# Side-chain replacements in a minibinder against flavodoxin

The target is flavodoxin from Candidatus Bathyarchaeota archaeon BA1.

Target sequence: MKALVVYYSETGNTEKVAEAIASGLRTVAKRLDEEDAEFVVIGTPVHGGEPVEQVMDFIKKTAAKKAAVFWTCAENPGDTPEILERELRKRGIEVVGKLDIRVGRRPPTEDHLKRSKEFGESLLSRI

Starting binder sequence: NSRTFRIVSKIVRAIALSIAEALGLSLSELIPILEFILDRVPEGSLASQVLADNIEYVQDLRAERRARRGGRGRRRRDD

Modelled complex:
Amino acid sequence: MKALVVYYSETGNTEKVAEAIASGLRTVAKRLDEEDAEFVVIGTPVHGGEPVEQVMDFIKKTAAKKAAVFWTCAENPGDTPEILERELRKRGIEVVGKLDIRVGRRPPTEDHLKRSKEFGESLLSRI
Amino acid sequence: NSRTFRIVSKIVRAIALSIAEALGLSLSELIPILEFILDRVPEGSLASQVLADNIEYVQDLRAERRARRGGRGRRRRDD
Repeated sequence: MKALVVYYSETGNTEKVAEAIASGLRTVAKRLDEEDAEFVVIGTPVHGGEPVEQVMDFIKKTAAKKAAVFWTCAENPGDTPEILERELRKRGIEVVGKLDIRVGRRPPTEDHLKRSKEFGESLLSRI
Repeated sequence: NSRTFRIVSKIVRAIALSIAEALGLSLSELIPILEFILDRVPEGSLASQVLADNIEYVQDLRAERRARRGGRGRRRRDD
């Protein structure tokens, strides 16, 4: 099964987490709209307790059959997990994992990146 | 209370950006002001969560505006 990590990132924090997940999943991280896959790990920063619109647009168009989600936020993810899950389920896409990384104003720590890689490794048995 | 956080965070965003525009502050000048306020509110409070979210939002907005102008050479301050 083809797997990718796809993300939206402006400051690079979501990108660094995405790259760590991709390392554990033995794949690559791509920005939204570059490439799609049968299994996607979808990443978003949290703005005002929600996923960014660009990620919501990707979920509406993806051909993926299975997904995992992750988000980066300073302190409060708001409704981001529920919104991502609901939208993926509306598309009939199975959600097999979720990762909450509390990083927003500062670069990810080594512990954040370790947890991200371990998350990616955990997904290998589910694709 | 995730609904309250979502609503308040968006209101504070609109106010902060409007004030920055009215005062002629760049996004780079707005961020330390928000950080100064954040350092003076209780940890874990709604105020802390809203400010931290908005600092991240303004950092992302600044990065996006810098990327639109191209990444070669020196970057200009965002408004």

Every structure and binding outcome here is an in silico prediction, not a measurement.

## Trial 1: L23Q

Replacing binder residue L23 with glutamine leaves predicted binding essentially unchanged, so the starting design remains the reference, the best design so far. Neither side chain at this helix 1 position keeps a lasting contact with the target, which probably explains why the added polarity is tolerated.

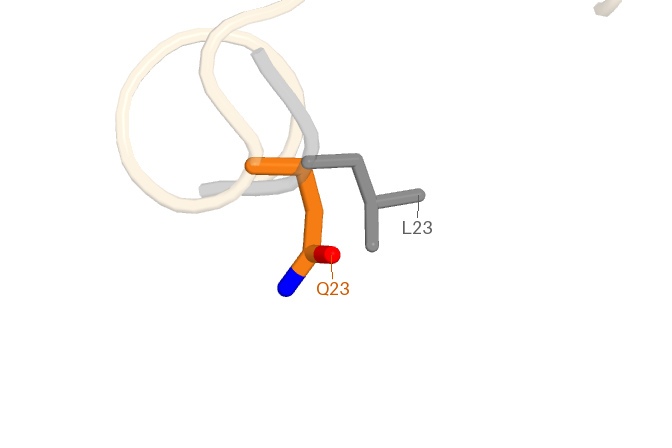
L23Q, with the old side chain in gray and the new in orange; target residues, blue in close-ups, are too distant to appear. These views use one predicted model apiece and draw its polar contacts as dashes; the text goes by what most predictions agree on, which may be fewer bonds.

## Trial 2: R6Q

With R6Q, the design is predicted to bind more weakly. In the reference, R6 on helix 1 lies against target G49, E50 and D79 and forms salt bridges with both acids. The variant cannot be placed reliably on the target, so its contacts are unknown. Glutamine can donate hydrogen bonds but has no charge, making the loss of those ion pairs a likely cause.

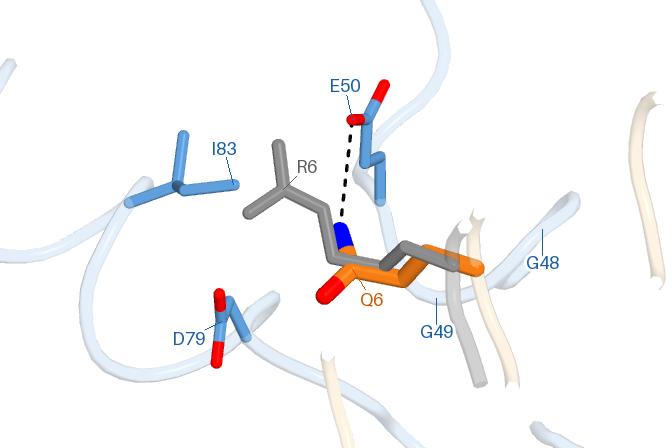
R6Q beside target G48, G49, E50, D79 and I83.

## Trial 3: R13P

R13P is computed to be strongly unfavorable. Binder R13 only grazes target H47 and G48, and the variant has no dependable binding mode, so contacts explain little. Proline lacks a backbone amide hydrogen and may disrupt helix 1, which also carries the binder's interface residues F5, R6 and K10.

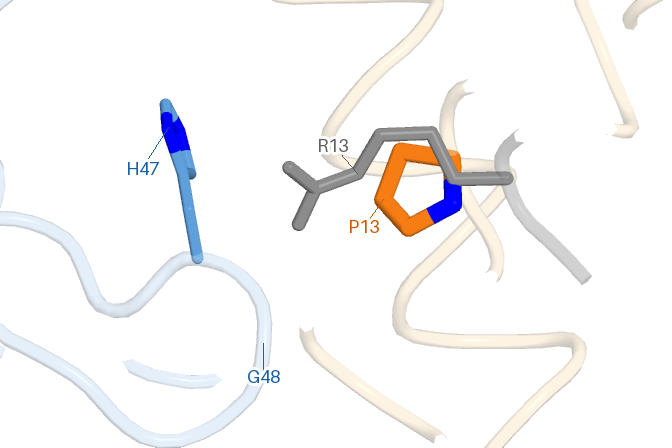
R13P, superimposed on the reference pose, near target H47 and G48.

## Trial 4: R13E and S48T

When R13E and S48T are combined, the modelled interface deteriorates sharply, and the binder's position becomes uncertain. R13E reverses a charge on the helix that engages target E50 and D79, possibly causing repulsion. On helix 3, S48 hydrogen-bonds to target E75; threonine keeps the hydroxyl but adds a branch that helices accommodate less well. Either replacement could be responsible.

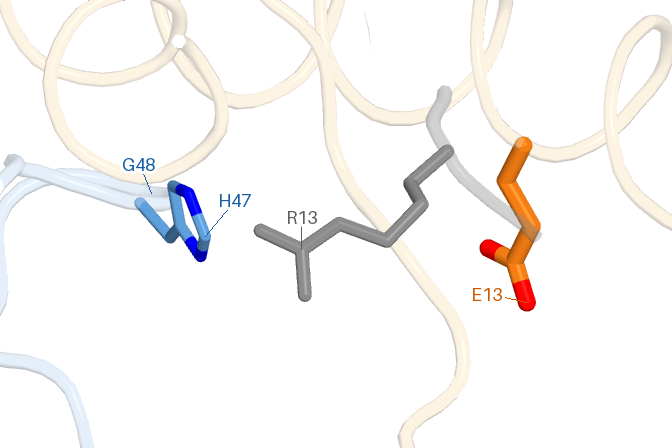
R13E, overlaid on the reference pose, with target H47 and G48.

## Trial 5: Q49L and Y57N

The pair Q49L and Y57N underperforms in silico by a wide margin. On helix 3 of the reference, Q49 rests against target E75 and N76 and hydrogen-bonds to N76, while Y57 meets target H47. The new contacts are unresolved, but leucine's side chain cannot supply that hydrogen bond and asparagine lacks tyrosine's broad aromatic face. Their effects cannot be separated.

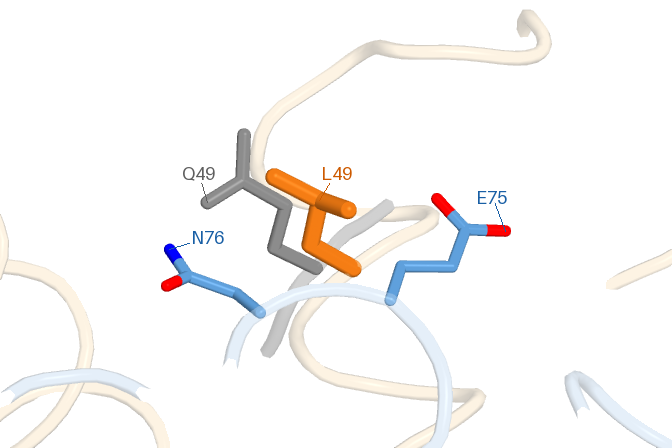
Q49L next to target E75 and N76.

## Trial 6: E35P and A52H

A binder carrying E35P and A52H is predicted to bind far worse, with no trustworthy placement. In the reference, E35 on helix 2 forms a salt bridge with target R105, and A52 on helix 3 sits against target E75. Proline removes the charge and may distort its helix, while histidine may be too bulky for the space a methyl group fills.

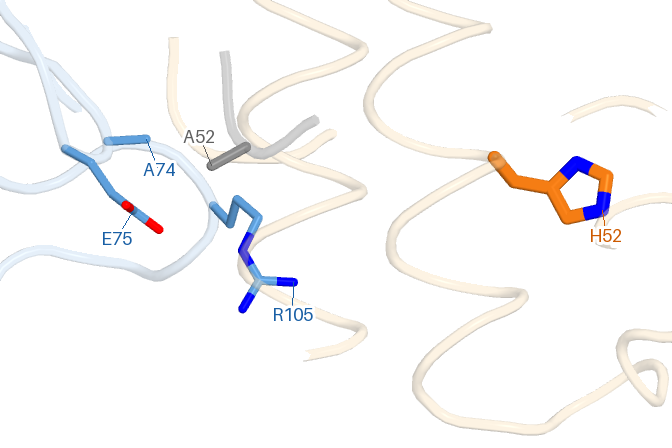
A52H, laid onto the reference pose, with target A74, E75 and R105.

## Trial 7: F5L

F5L alone makes the modelled interface deteriorate greatly. F5, on binder helix 1, nestles against the target loop residues G49, N76 and G78; where leucine would sit is uncertain. Glycines leave the backbone accessible to a flat ring, and a smaller, branched side chain probably covers that surface less well. Hydrophobicity alone appears insufficient here.

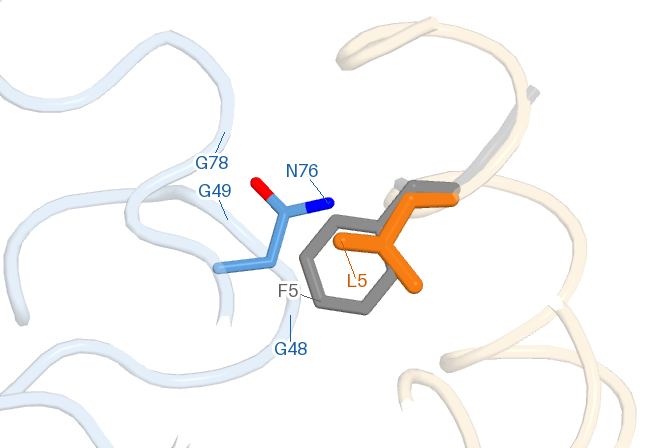
F5L, superimposed on the reference pose, among target G48, G49, N76 and G78.

## Trial 8: A52V and L61A

Together, A52V and L61A are computed to be unfavorable, and the bound arrangement is poorly defined. Like histidine, valine enlarges binder position 52 and may crowd target E75. L61 on helix 3 has no persistent target contact, though shortening it could loosen the binder's own fold. Because both A52 replacements come with a second change, a size limit remains tentative.

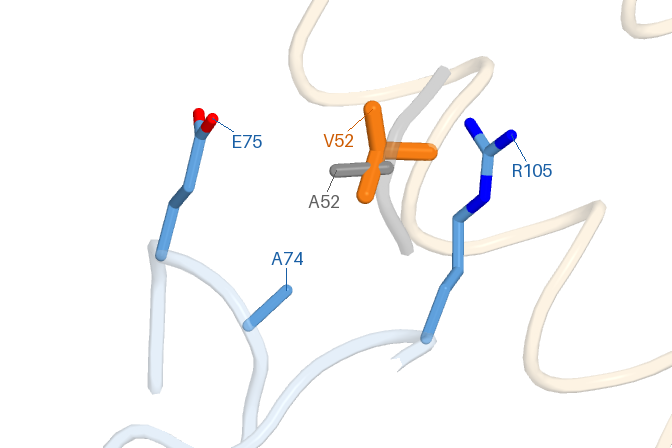
A52V near target A74, E75 and R105.

## Trial 9: D60R

The D60R variant is predicted to bind much more weakly. D60 on binder helix 3 fits against target E10, T11 and H47, hydrogen-bonding to T11 and H47. No reliable geometry emerges for the variant. Arginine is a long, positive hydrogen-bond donor and probably cannot reproduce what a short acceptor does between these loops, even with an acid nearby.

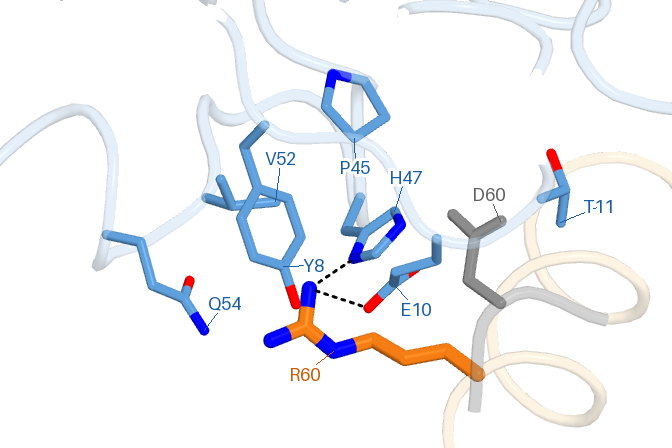
D60R with surrounding target residues, including E10, T11 and H47.

## Trial 10: S48V and A63E

Combining S48V with A63E gives a design that underperforms in silico and has no clear docking position. Valine removes the binder hydroxyl that bonds to target E75. A63 on helix 3 touches target E10 and T11, so glutamate there could bring like charges together. Both explanations are plausible, and the trial isolates neither.

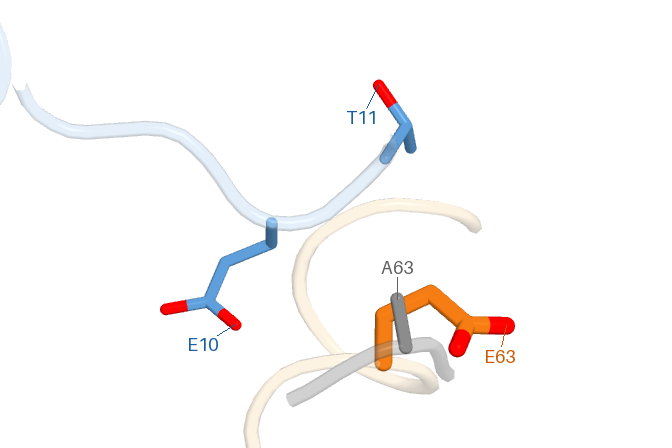
A63E beside target E10 and T11.

## Trial 11: Y57R and D60E

With Y57R and D60E, the modelled interface deteriorates severely, leaving the new contacts undetermined. Y57R removes the binder ring that lies against target H47. D60E keeps the charge but adds a methylene, which may push the carboxylate out of line with target T11 and H47. Both inferences agree with the earlier trials at these positions, though either loss could dominate.

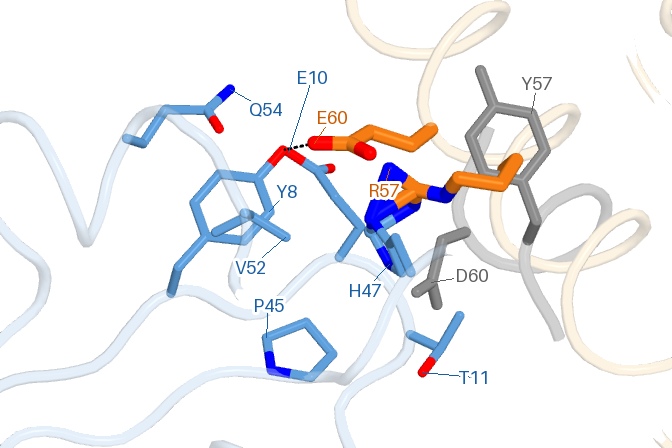
Y57R and D60E near target residues including E10, T11, H47 and Q54.

## Trial 12: Q49D and D53E

The replacements Q49D and D53E are computed to be highly unfavorable, and no convincing complex results. Aspartate shortens binder position 49, perhaps losing the hydrogen bond to target N76, and adds negative charge near target E75. D53, also on helix 3, hydrogen-bonds to the backbone of target G48, a geometry that the longer glutamate may fail to match.

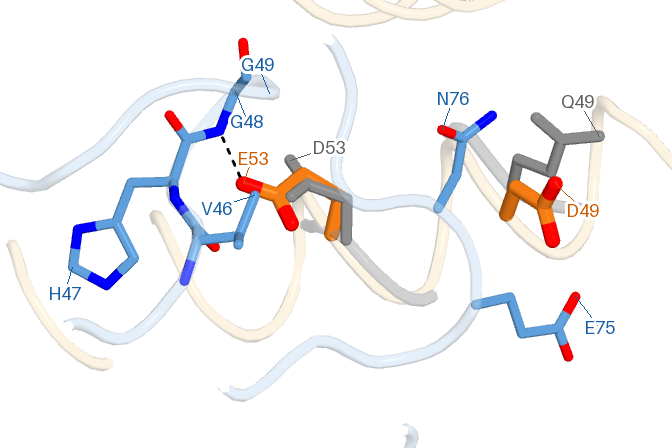
Q49D and D53E with target residues including G48, E75 and N76.

## Trial 13: D53W and E64N

A design with D53W and E64N is predicted to bind far worse, and its orientation on the target is uncertain. Tryptophan puts a bulky ring in place of the carboxylate that bonds to the target's G48 backbone. E64N shortens and neutralizes a helix 3 residue touching target E10. A need for a short acceptor at binder position 53 would fit both replacements tried there, but neither is tested alone.

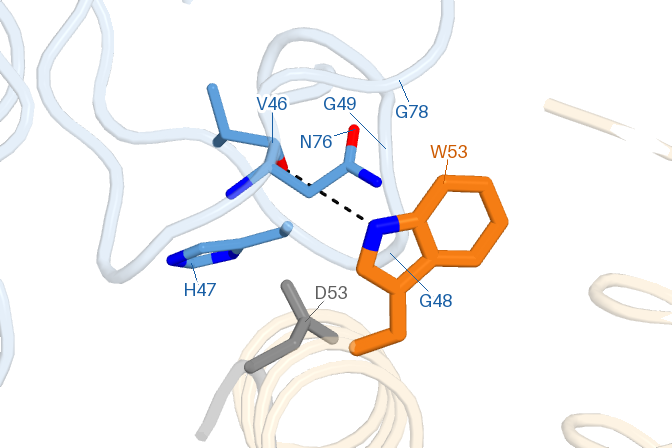
D53W beside target V46, H47, G48, G49, N76 and G78.

## Trial 14: L38N

L38N is computed to be roughly neutral and is not kept, so the reference is still the starting design. L38 on binder helix 2 leans on target R105, whereas asparagine only brushes it. This packing contact seems to contribute little.

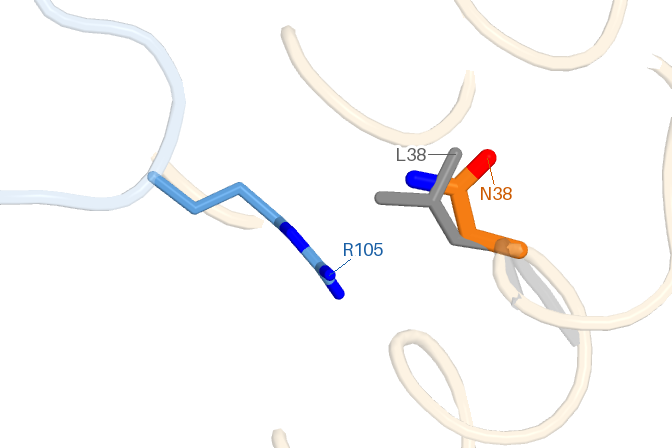
L38N near target R105.

## Trial 15: E64R

With E64R, the design is predicted to bind more tightly and becomes the new reference. Both the old and the new side chain lie against target E10. Exchanging a negative charge for a positive one beside this acid probably makes the electrostatics more favorable, although no salt bridge is seen.

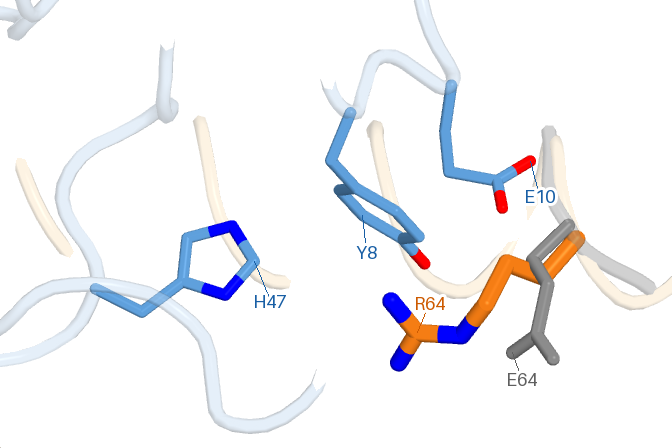
E64R with target Y8, E10 and H47.

## Trial 16: L46F and E56Y

Adding L46F and E56Y to the E64R reference makes the modelled interface improve greatly, and both helix 3 replacements are kept. Binder E56 hydrogen-bonds to the backbone of target A74. Y56 instead settles against target P45, T72, C73, A74 and V103 and hydrogen-bonds to T72. Tyrosine suits this largely nonpolar patch, offering a ring for packing and a hydroxyl for a polar partner.

Position 46 makes no sustained target contact as either leucine or phenylalanine. The contacts therefore suggest a role for Y56, but F46 could act through the binder's fold, and the gain belongs to the pair.

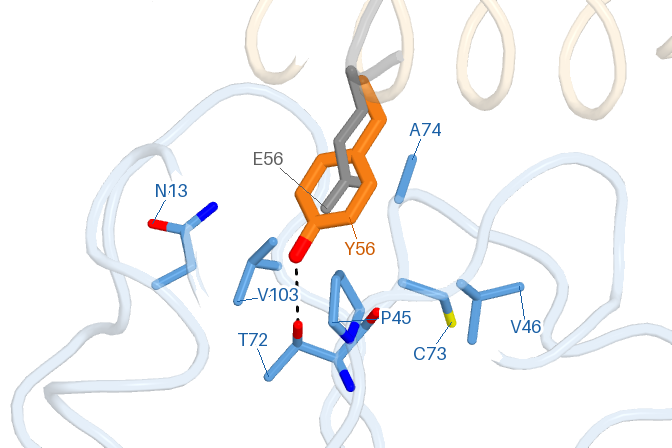
E56Y among target residues including P45, T72, C73, A74 and V103.

## The resulting design

The best design carries L46F, E56Y and E64R. It far outperforms the starting design in silico, and its interface is predicted with confidence.

Final binder sequence: NSRTFRIVSKIVRAIALSIAEALGLSLSELIPILEFILDRVPEGSFASQVLADNIYYVQDLRARRRARRGGRGRRRRDD

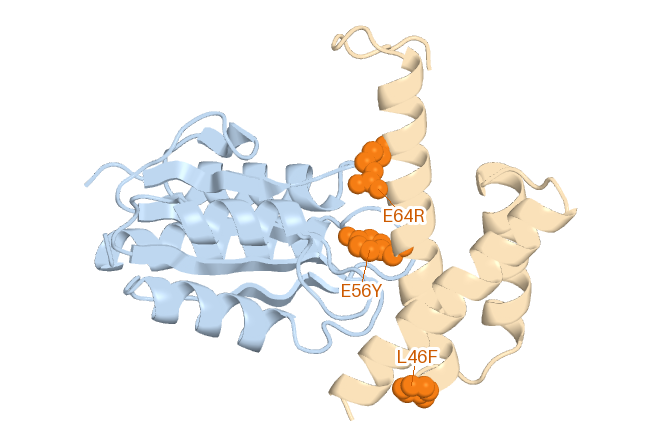
The final complex, with the target in pale blue, the binder in pale orange and the side chains changed by L46F, E56Y and E64R as orange spheres.

## What this target wants from a binder

The predictions favor an interface carried by binder helices 1 and 3 against the target's acidic, glycine-rich loops. On helix 1, they favor aromatic F5 over the target's glycines and positive R6 beside target E50 and D79. On helix 3, they favor short, acidic D60 bonding to target T11 and H47, and positive R64 beside target E10. Single replacements support each of these choices.

Paired replacements give less direct support for aromatic Y56 on the patch around target T72, accompanied by F46, and aromatic Y57 against target H47. They also suggest keeping binder A52 small and preserving the hydrogen-bonding side chains of S48, Q49 and D53. Binder positions 23 and 38 tolerate the polar residues tried.

The predictions argue against prolines within the helices, new negative charges near the target's acids, and the removal of interface rings. Even conservative replacements deserve caution where a contact depends on a side chain's shape or reach.